# Interface replacements in a nanobody designed against a DUF2314 protein

The target is a DUF2314 domain-containing protein from Agrilactobacillus.

Target sequence: MAYTLLNRTTLEKADHPSELQLATIDDKMTMVKLGFKAADGSLERMWVKVEAINGDQYRGKLINIPDRIEGLSEGDELNFTKDNIIAINNPQITYECKCADA

Starting nanobody, numbered sequentially along the chain: QVQLVESGGGLVQPRGSLRLSCAASGFKRGILAVSWYRQAPGKEREMVSTIFGRLGSTNYSDSVKGRFTISRDNAKNTVYLHMNSLKPEDTAVYYCNALSRDGYPWGQGTQVTVSS

Structure prediction before any mutation:
């Protein structure tokens, strides 16, 4: 078993969402990126479709096929917190800064 | 190089139907999500519908829910937008966009015009 989730506060600030951006997360449209650290220290950044928000806890389904994390599959349900979220994509929201670069 | 190409736009009468296609090429590691957007003259681009993952869960903007259906044909590497009960306010250029490990491309758009 197979991974831990990174805490976004261990990353450079330019690379993770503000509290205001985190407040835009919904359980309809939003995908979030999480960092999956394997036991060997390797890191895989993958997207999760948010399915439920309950207070401080989020539940979602993995939409990547993992390259490195054994025992984890596309569609698996995950629990996480705001501290695990390193990027946000909501198709209904226009992000001003870097969206045109994608 | 990853690429999306939209097709299927045209002129249609109110309450008519159209099917738009978003054909994908060059994606080596698959597509994580595909969204349709639309932009009418003088308006901001808005999301219409998204299909998530290969498992195919879907969501829609409130303005099209119940009238439009997004679907995916993995064998053809193509995402469709089935538009029914079309209204003049659906007139816009329709774009598809992909979230993928290979890039985040946009198509060039296809025009849909619903005559009054």
């Amino acid at each position: 078993m197979a991974y831990t989730l990174l805490n976004r506060t261990t990353l450079e600030k330019a690379d993770h969402p503000s509290e205001l951006q985190l407040a835009t997360i919904d359980d309809k449209m939003t995908m979030v990126k999480l960092g999956f650290k394997a036991a060997d220290g390797s890191l895989e950044r993958m997207w999760v479709k948010v399915e439920a928000i309950n207070g401080d806890q989020y539940r979602g389904k993995l939409i990547n096929i993992p390259d490195r994390i054994e025992g984890l599959s596309e569609g698996d349900e995950l629990n996480f917190t705001k501290d695990n979220i390193i990027a946000i994509n909501n198709p209904q929201i226009t992000y001003e800064c870097k969206c045109a670069d994608a | 190089q990853v690429q999306l190409v939209e097709s299927g736009g045209g002129l249609v009468q109110p309450r008519g139907s159209l099917r738009l296609s978003c054909a994908a090429s060059g994606f080596k590691r698959g597509i994580l999500a595909v969204s349709w957007y639309r932009q009418a003259p003088g308006k901001e681009r808005e999301m219409v519908s998204t299909i998530f993952g290969r498992l195919g869960s879907t969501n829609y903007s409130d303005s099209v829910k119940g009238r439009f259906t997004i679907s995916r044909d993995n064998a053809k590497n193509t995402v469709y937008l089935h538009m029914n009960s079309l209204k003049p306010e659906d007139t816009a250029v329709y774009y598809c966009n992909a979230l993928s490990r290979d890039g985040y491309p946009w198509g060039q758009g296809t025009q849909v015009t619903v005559s009054s």

All structures and outcomes are computed rather than measured, with each effect judged by comparing predicted interfaces.

## 1. Leu99 in CDR3

Isoleucine in place of the binder's Leu99 is expected to reduce affinity. Leucine rests against the target's Met31 and Trp47, whereas isoleucine keeps Met31 but exchanges Trp47 for Asn89. Branching closer to the backbone probably makes it less able to reach the tryptophan ring. The starting design remains the parent, the best design so far.

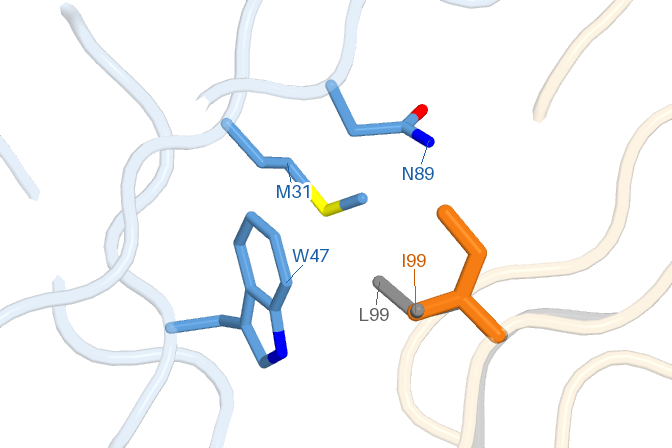
Isoleucine (new, orange) in place of Leu99 (old, gray), with target Met31, Trp47 and Asn89 (blue). In every panel, a dashed line is a polar contact in that particular model; only those that persist from model to model count as bonds in the text.

## 2. Leu32 in CDR1

With arginine in place of Leu32, the modelled interface deteriorates sharply. Leucine lies against Trp47, Ile63 and Asn64 of the target, while the variant cannot be positioned reliably. This largely nonpolar patch is probably a costly place to bury a charge, and leucine stays.

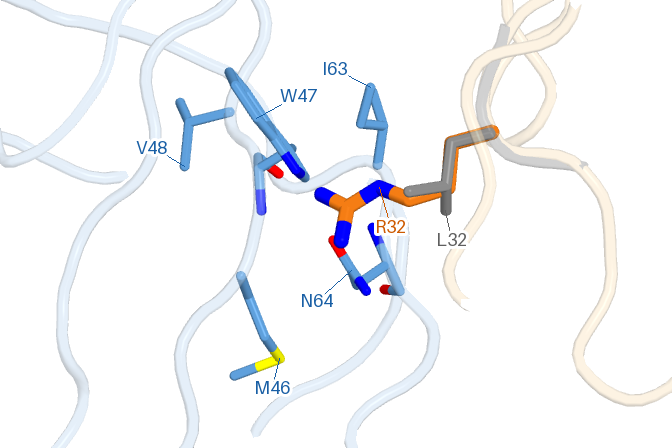
Arginine in place of Leu32, overlaid on the parent's pose, with target Trp47, Ile63 and Asn64.

## 3. Tyr104 in CDR3

Methionine in place of Tyr104 is predicted to be advantageous. Tyrosine only grazes the target's Trp47, and methionine is just as marginal beside Asn89. Elsewhere, binder Leu55 gains contact with target Glu74. These small shifts do not clearly explain the improvement, but the variant becomes the parent.

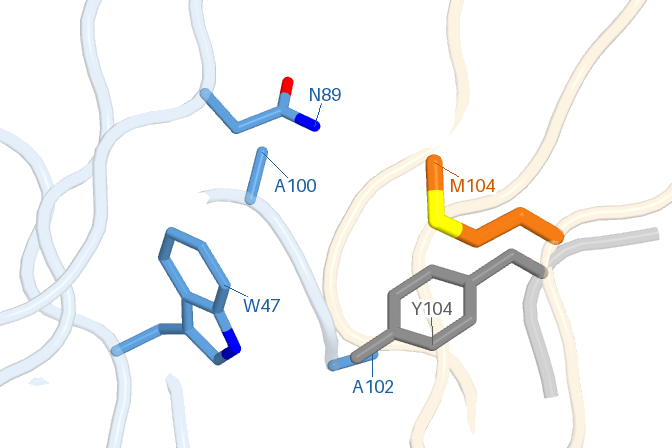
Methionine in place of Tyr104, with target Trp47 and Asn89.

## 4. Arg101 in CDR3

Asparagine in place of Arg101 yields a better predicted binder and is carried forward. Arginine forms salt bridges with target Glu44 and Asp67 and a hydrogen bond to the Arg45 backbone; asparagine instead hydrogen-bonds to Asn64. Binder Leu55 also leaves target Glu74, and binder Asn59 loses its bond to the target's Lys28 backbone. Exposed salt bridges often contribute little, so a compact polar group may fit better despite these losses.

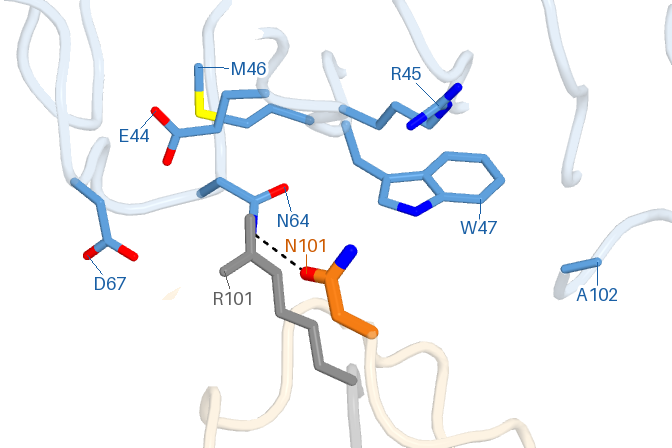
Asparagine in place of Arg101, with target Glu44, Arg45, Asn64 and Asp67.

## 5. Phe52 in CDR2

Arginine in place of Phe52 is predicted to be severely damaging. The phenyl ring sits against the target's Met29, Met31 and Lys49, and with arginine the predicted binding arrangement becomes uncertain. The replacement probably sacrifices favorable packing against the methionines while bringing a positive charge near the lysine. The parent keeps phenylalanine.

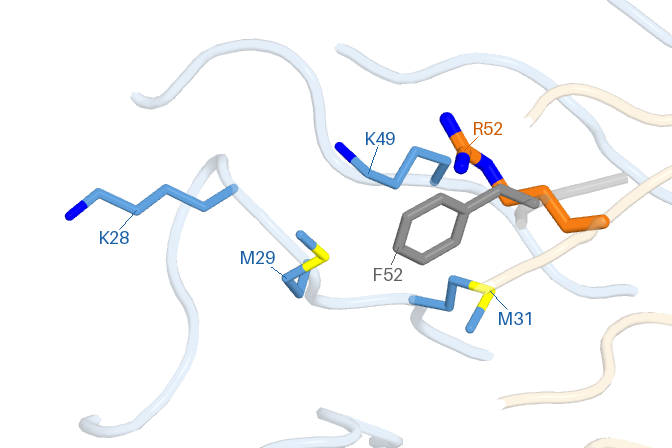
Arginine in place of Phe52, with target Met29, Met31 and Lys49.

## 6. Arg54 in CDR2

Tyrosine in place of Arg54 gives a poorer predicted binder and is set aside. Arginine contacts target Ile65 and Glu74, with a backbone hydrogen bond to the latter. Tyrosine retains only the packing against Glu74, and binder Asn101 loses its bond to target Asn64. A flexible, positive side chain appears better suited to this acidic neighbor.

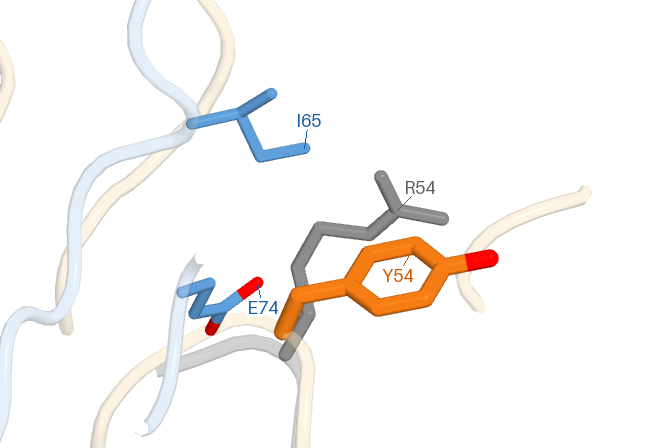
Tyrosine in place of Arg54, with target Ile65 and Glu74.

## 7. Gly53 in CDR2

The modelled interface deteriorates with glutamate in place of Gly53. Glycine brushes target Ile63 and Glu74, whereas glutamate finds no lasting partner. Binder Leu55 gains contacts with target Lys49, Lys61 and Ile63, but binder Arg54 loses Ile65 and its backbone bond to Glu74. An acid near Glu74 may unsettle the loop, and the parent is unchanged.

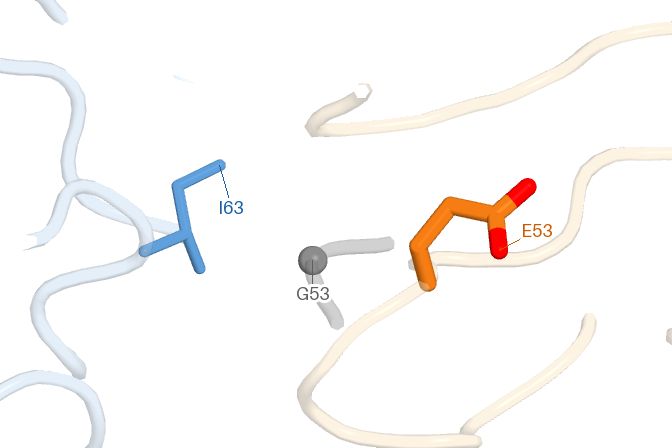
Glutamate in place of Gly53, with target Ile63.

## 8. Thr50 in CDR2

Isoleucine in place of Thr50 is expected to reduce affinity. Threonine fits against the target's Pro91, while isoleucine makes only glancing contact with Pro91 and Met31. The larger, more hydrophobic side chain seems to fit less closely, so threonine is retained.

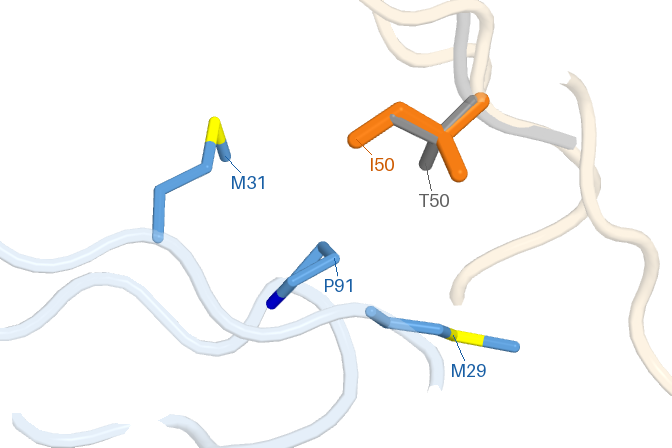
Isoleucine in place of Thr50, with target Met29, Met31 and Pro91.

## 9. Ser35 in CDR1

Lysine in place of Ser35 makes a much poorer predicted binder. Serine only skims target Pro91; lysine lies against it and hydrogen-bonds to Asn89, while binder Asn59 regains the target's Lys28 backbone. These added contacts do not explain the decline, although burying a long, charged side chain could outweigh them. Serine stays.

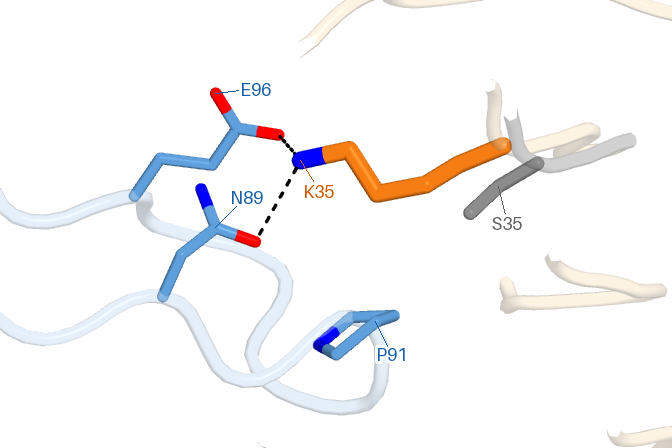
Lysine in place of Ser35, with target Asn89, Pro91 and Glu96.

## 10. Leu99 in CDR3

Alanine in place of Leu99 is expected to reduce affinity greatly and is discarded. Leucine's packing against target Met31 and Trp47 gives way to faint contact with Met31 and Asn89. Binder Leu32, Met47 and Arg54 lose contact with target Asn64, Pro91 and Ile65, respectively, though binder Thr50 and Leu55 make new contacts. Together with step 1, this suggests that the position needs enough nonpolar bulk to reach Trp47.

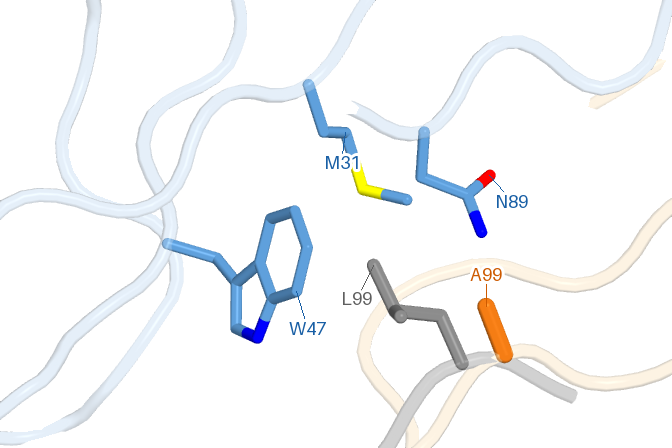
Alanine in place of Leu99, with target Met31, Trp47 and Asn89.

## 11. Leu32 in CDR1

Tyrosine in place of Leu32 is predicted to be damaging. It meets the same target residues as leucine: Trp47, Ile63 and Asn64. Binder Asn101, however, loses its hydrogen bond to Asn64, while binder Asn59 gains one to the target's Lys28 backbone. The larger ring may disturb its surroundings, and the parent keeps leucine.

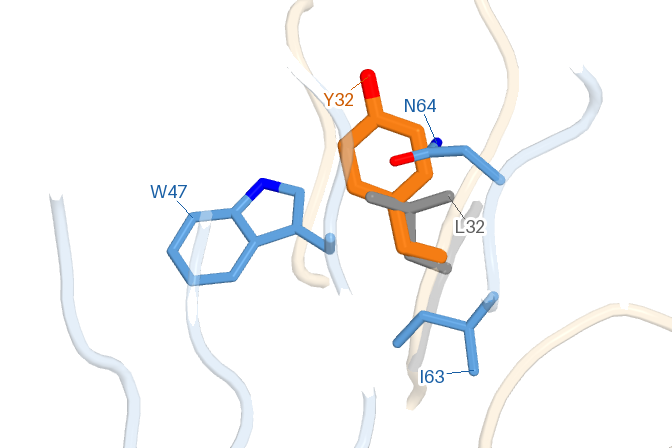
Tyrosine in place of Leu32, with target Trp47, Ile63 and Asn64.

## 12. Ser100 in CDR3

The modelled interface improves with leucine in place of Ser100, and this variant becomes the parent. Serine has no persistent target contact, and leucine only grazes Trp47. Meanwhile, binder Arg29 gains a hydrogen bond to the target's Ile65 backbone. Binder Asn101 bonds to the target's Arg45 backbone and, through its own backbone, to Lys33. The benefit is probably indirect, arising from how the loops sit.

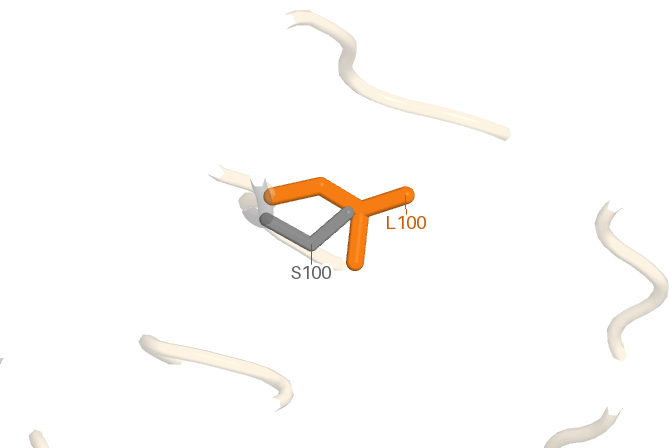
Leucine in place of Ser100, with no target residue near enough to be shown.

## 13. Leu32 in CDR1

Phenylalanine in place of Leu32 is predicted to be highly damaging. It keeps target Ile63 and Asn64 but loses Trp47. Binder Arg29 loses its salt bridge to Glu44 and its bond to the Ile65 backbone, and the backbone hydrogen bond to Trp47 passes from binder Asn101 to Leu100. Both aromatic replacements thus fall short, suggesting a site shaped for leucine, which is retained.

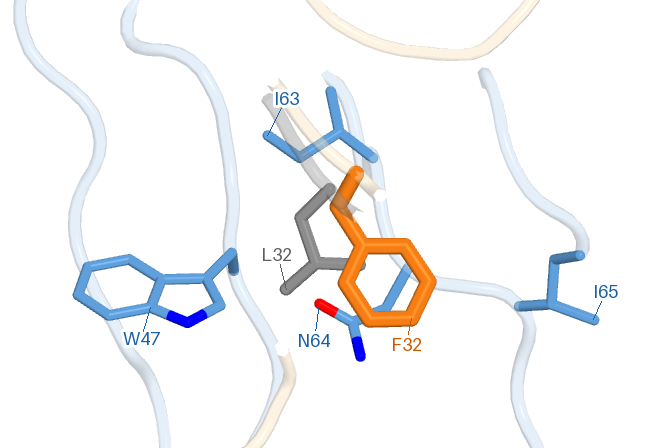
Phenylalanine in place of Leu32, with target Trp47, Ile63, Asn64 and Ile65.

## 14. Asn101 in CDR3

With tyrosine in place of Asn101, the design is a poorer predicted binder. Asparagine hydrogen-bonds to target Asn64 and the Arg45 backbone, and its own backbone bonds to Lys33 and Trp47. Tyrosine exchanges this network for packing against Asn64 and a bond to the Ile65 backbone. Binder Arg29 and Asp102 also lose their salt bridges to target Glu44 and Lys33, although binder Asn59 regains Lys28. As in step 4, the compact amide seems the better fit, and it stays.

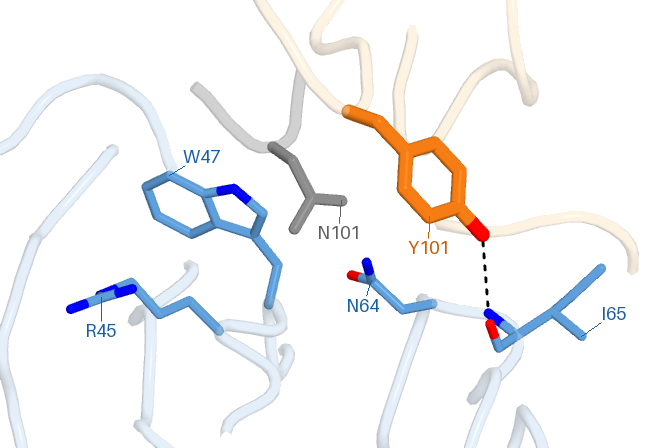
Tyrosine in place of Asn101, with target Arg45, Trp47, Asn64 and Ile65.

## 15. Phe52, Arg54, Leu99 and Met104

This step puts alanine in place of Phe52, lysine in place of Arg54, threonine in place of Leu99 and valine in place of Met104. The modelled interface deteriorates drastically, and none is kept. In the parent, these positions contact target Met29, Met31, Trp47, Lys49, Ile65 and Glu74, but the variant has no dependable placement. Lost nonpolar bulk at 52 and 99 is a plausible cause, though the individual effects cannot be separated.

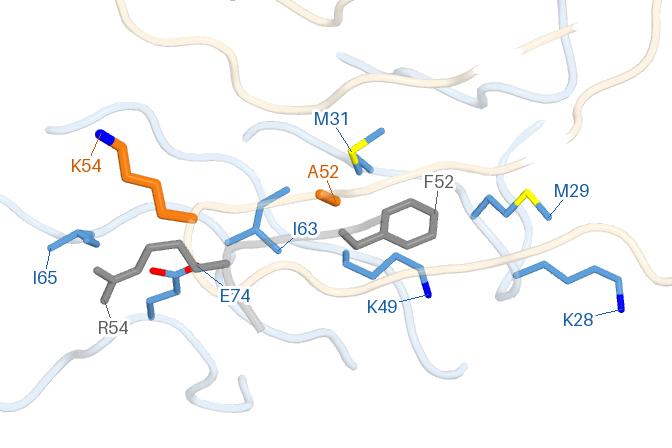
Lysine in place of Arg54 and alanine in place of Phe52, with target Met29, Met31, Lys49, Ile65 and Glu74.

## 16. Met104 in CDR3

Tyrosine in place of Met104 is predicted to be tolerated, with essentially no change. Methionine's slight contact with target Asn89 disappears, tyrosine finds no stable partner, and binder Leu99 now meets Asn89. The advantage seen in step 3 may therefore depend on the surrounding sequence. The parent keeps methionine.

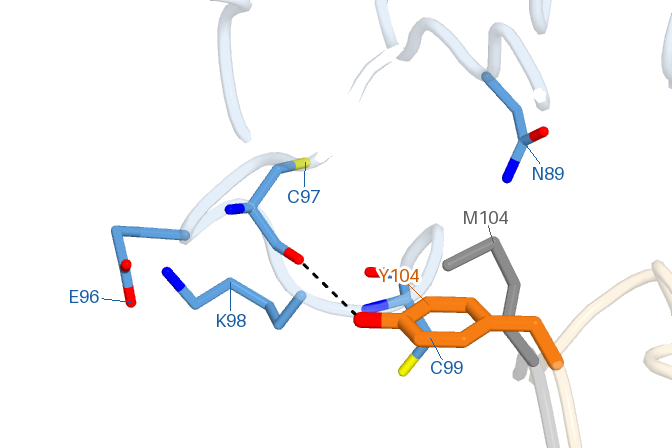
Tyrosine in place of Met104, with target Asn89, Glu96 and Lys98.

## 17. Gly53, Leu55, Ser57 and Leu99

This step puts methionine in place of Gly53, isoleucine in place of Leu55, glutamate in place of Ser57 and phenylalanine in place of Leu99. Together they are expected to enhance affinity, and all are carried forward.

In the parent, Leu55 and Ser57 have no lasting target contacts. Ile55 now lies against target Lys49, Lys61 and Ile63, and Glu57 forms salt bridges with both lysines, despite the like charge of nearby target Glu51. Phe99 preserves contact with Met31 and Trp47 and extends to Asn89, while Met53 has no consistent partner.

Binder Arg54 gains target Ile63 but loses its backbone bond to Glu74, and binder Asn101 and Asp102 lose their bonds to target Lys33. Broader packing and complementary charge probably outweigh these losses, but no single replacement can be credited.

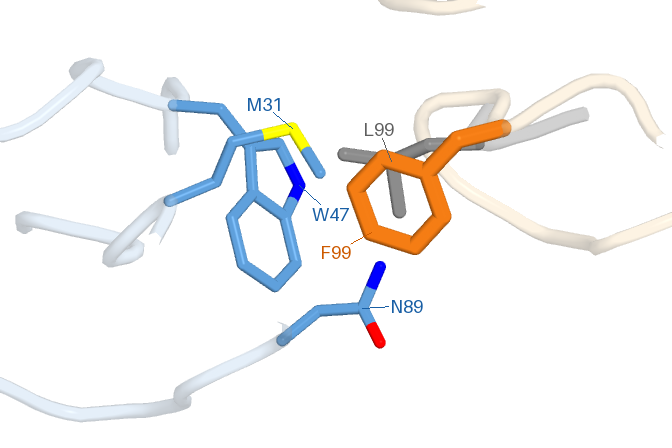
Phenylalanine in place of Leu99, with target Met31, Trp47 and Asn89.

## What the predictions favor

The design from step 17 is the best overall, a far better predicted binder than the start, with a confidently modelled interface.

Final sequence: QVQLVESGGGLVQPRGSLRLSCAASGFKRGILAVSWYRQAPGKEREMVSTIFMRIGETNYSDSVKGRFTISRDNAKNTVYLHMNSLKPEDTAVYYCNAFLNDGMPWGQGTQVTVSS

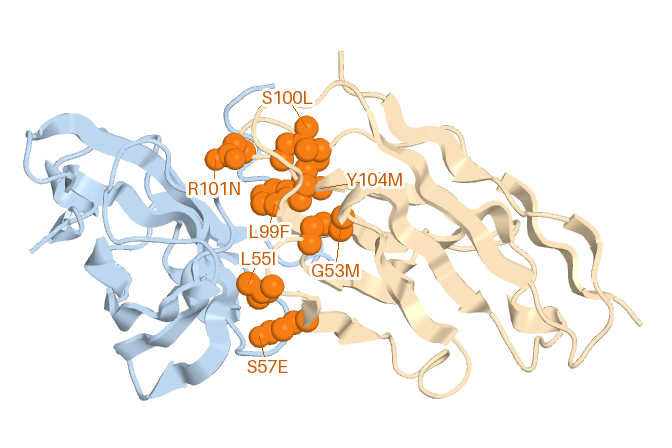
The final complex, with the target in pale blue, the binder in pale orange and side chains that differ from the start as orange spheres.

The predictions favor nonpolar coverage of the target's strand residues Met31 and Trp47 and the adjoining loops. The binder supplies this with leucine at 32, phenylalanine at 52, and leucine or, in the final combination, phenylalanine at 99. Thr50 fits against target Pro91, as do framework Tyr37 and Met47, which were never varied.

Around this core, the predictions favor binder Arg54 beside target Glu74 and a compact Asn101 beside target Asn64. Leu100 seems to help indirectly. Binder Ile55 and Glu57 complement target Lys49 and Lys61, although their support comes only from a combined step.

The changes to avoid are positive charge at binder positions 32, 35 and 52, aromatic rings at 32, glutamate at 53, tyrosine at 54 or 101, isoleucine at 50, and small or β-branched side chains at 99.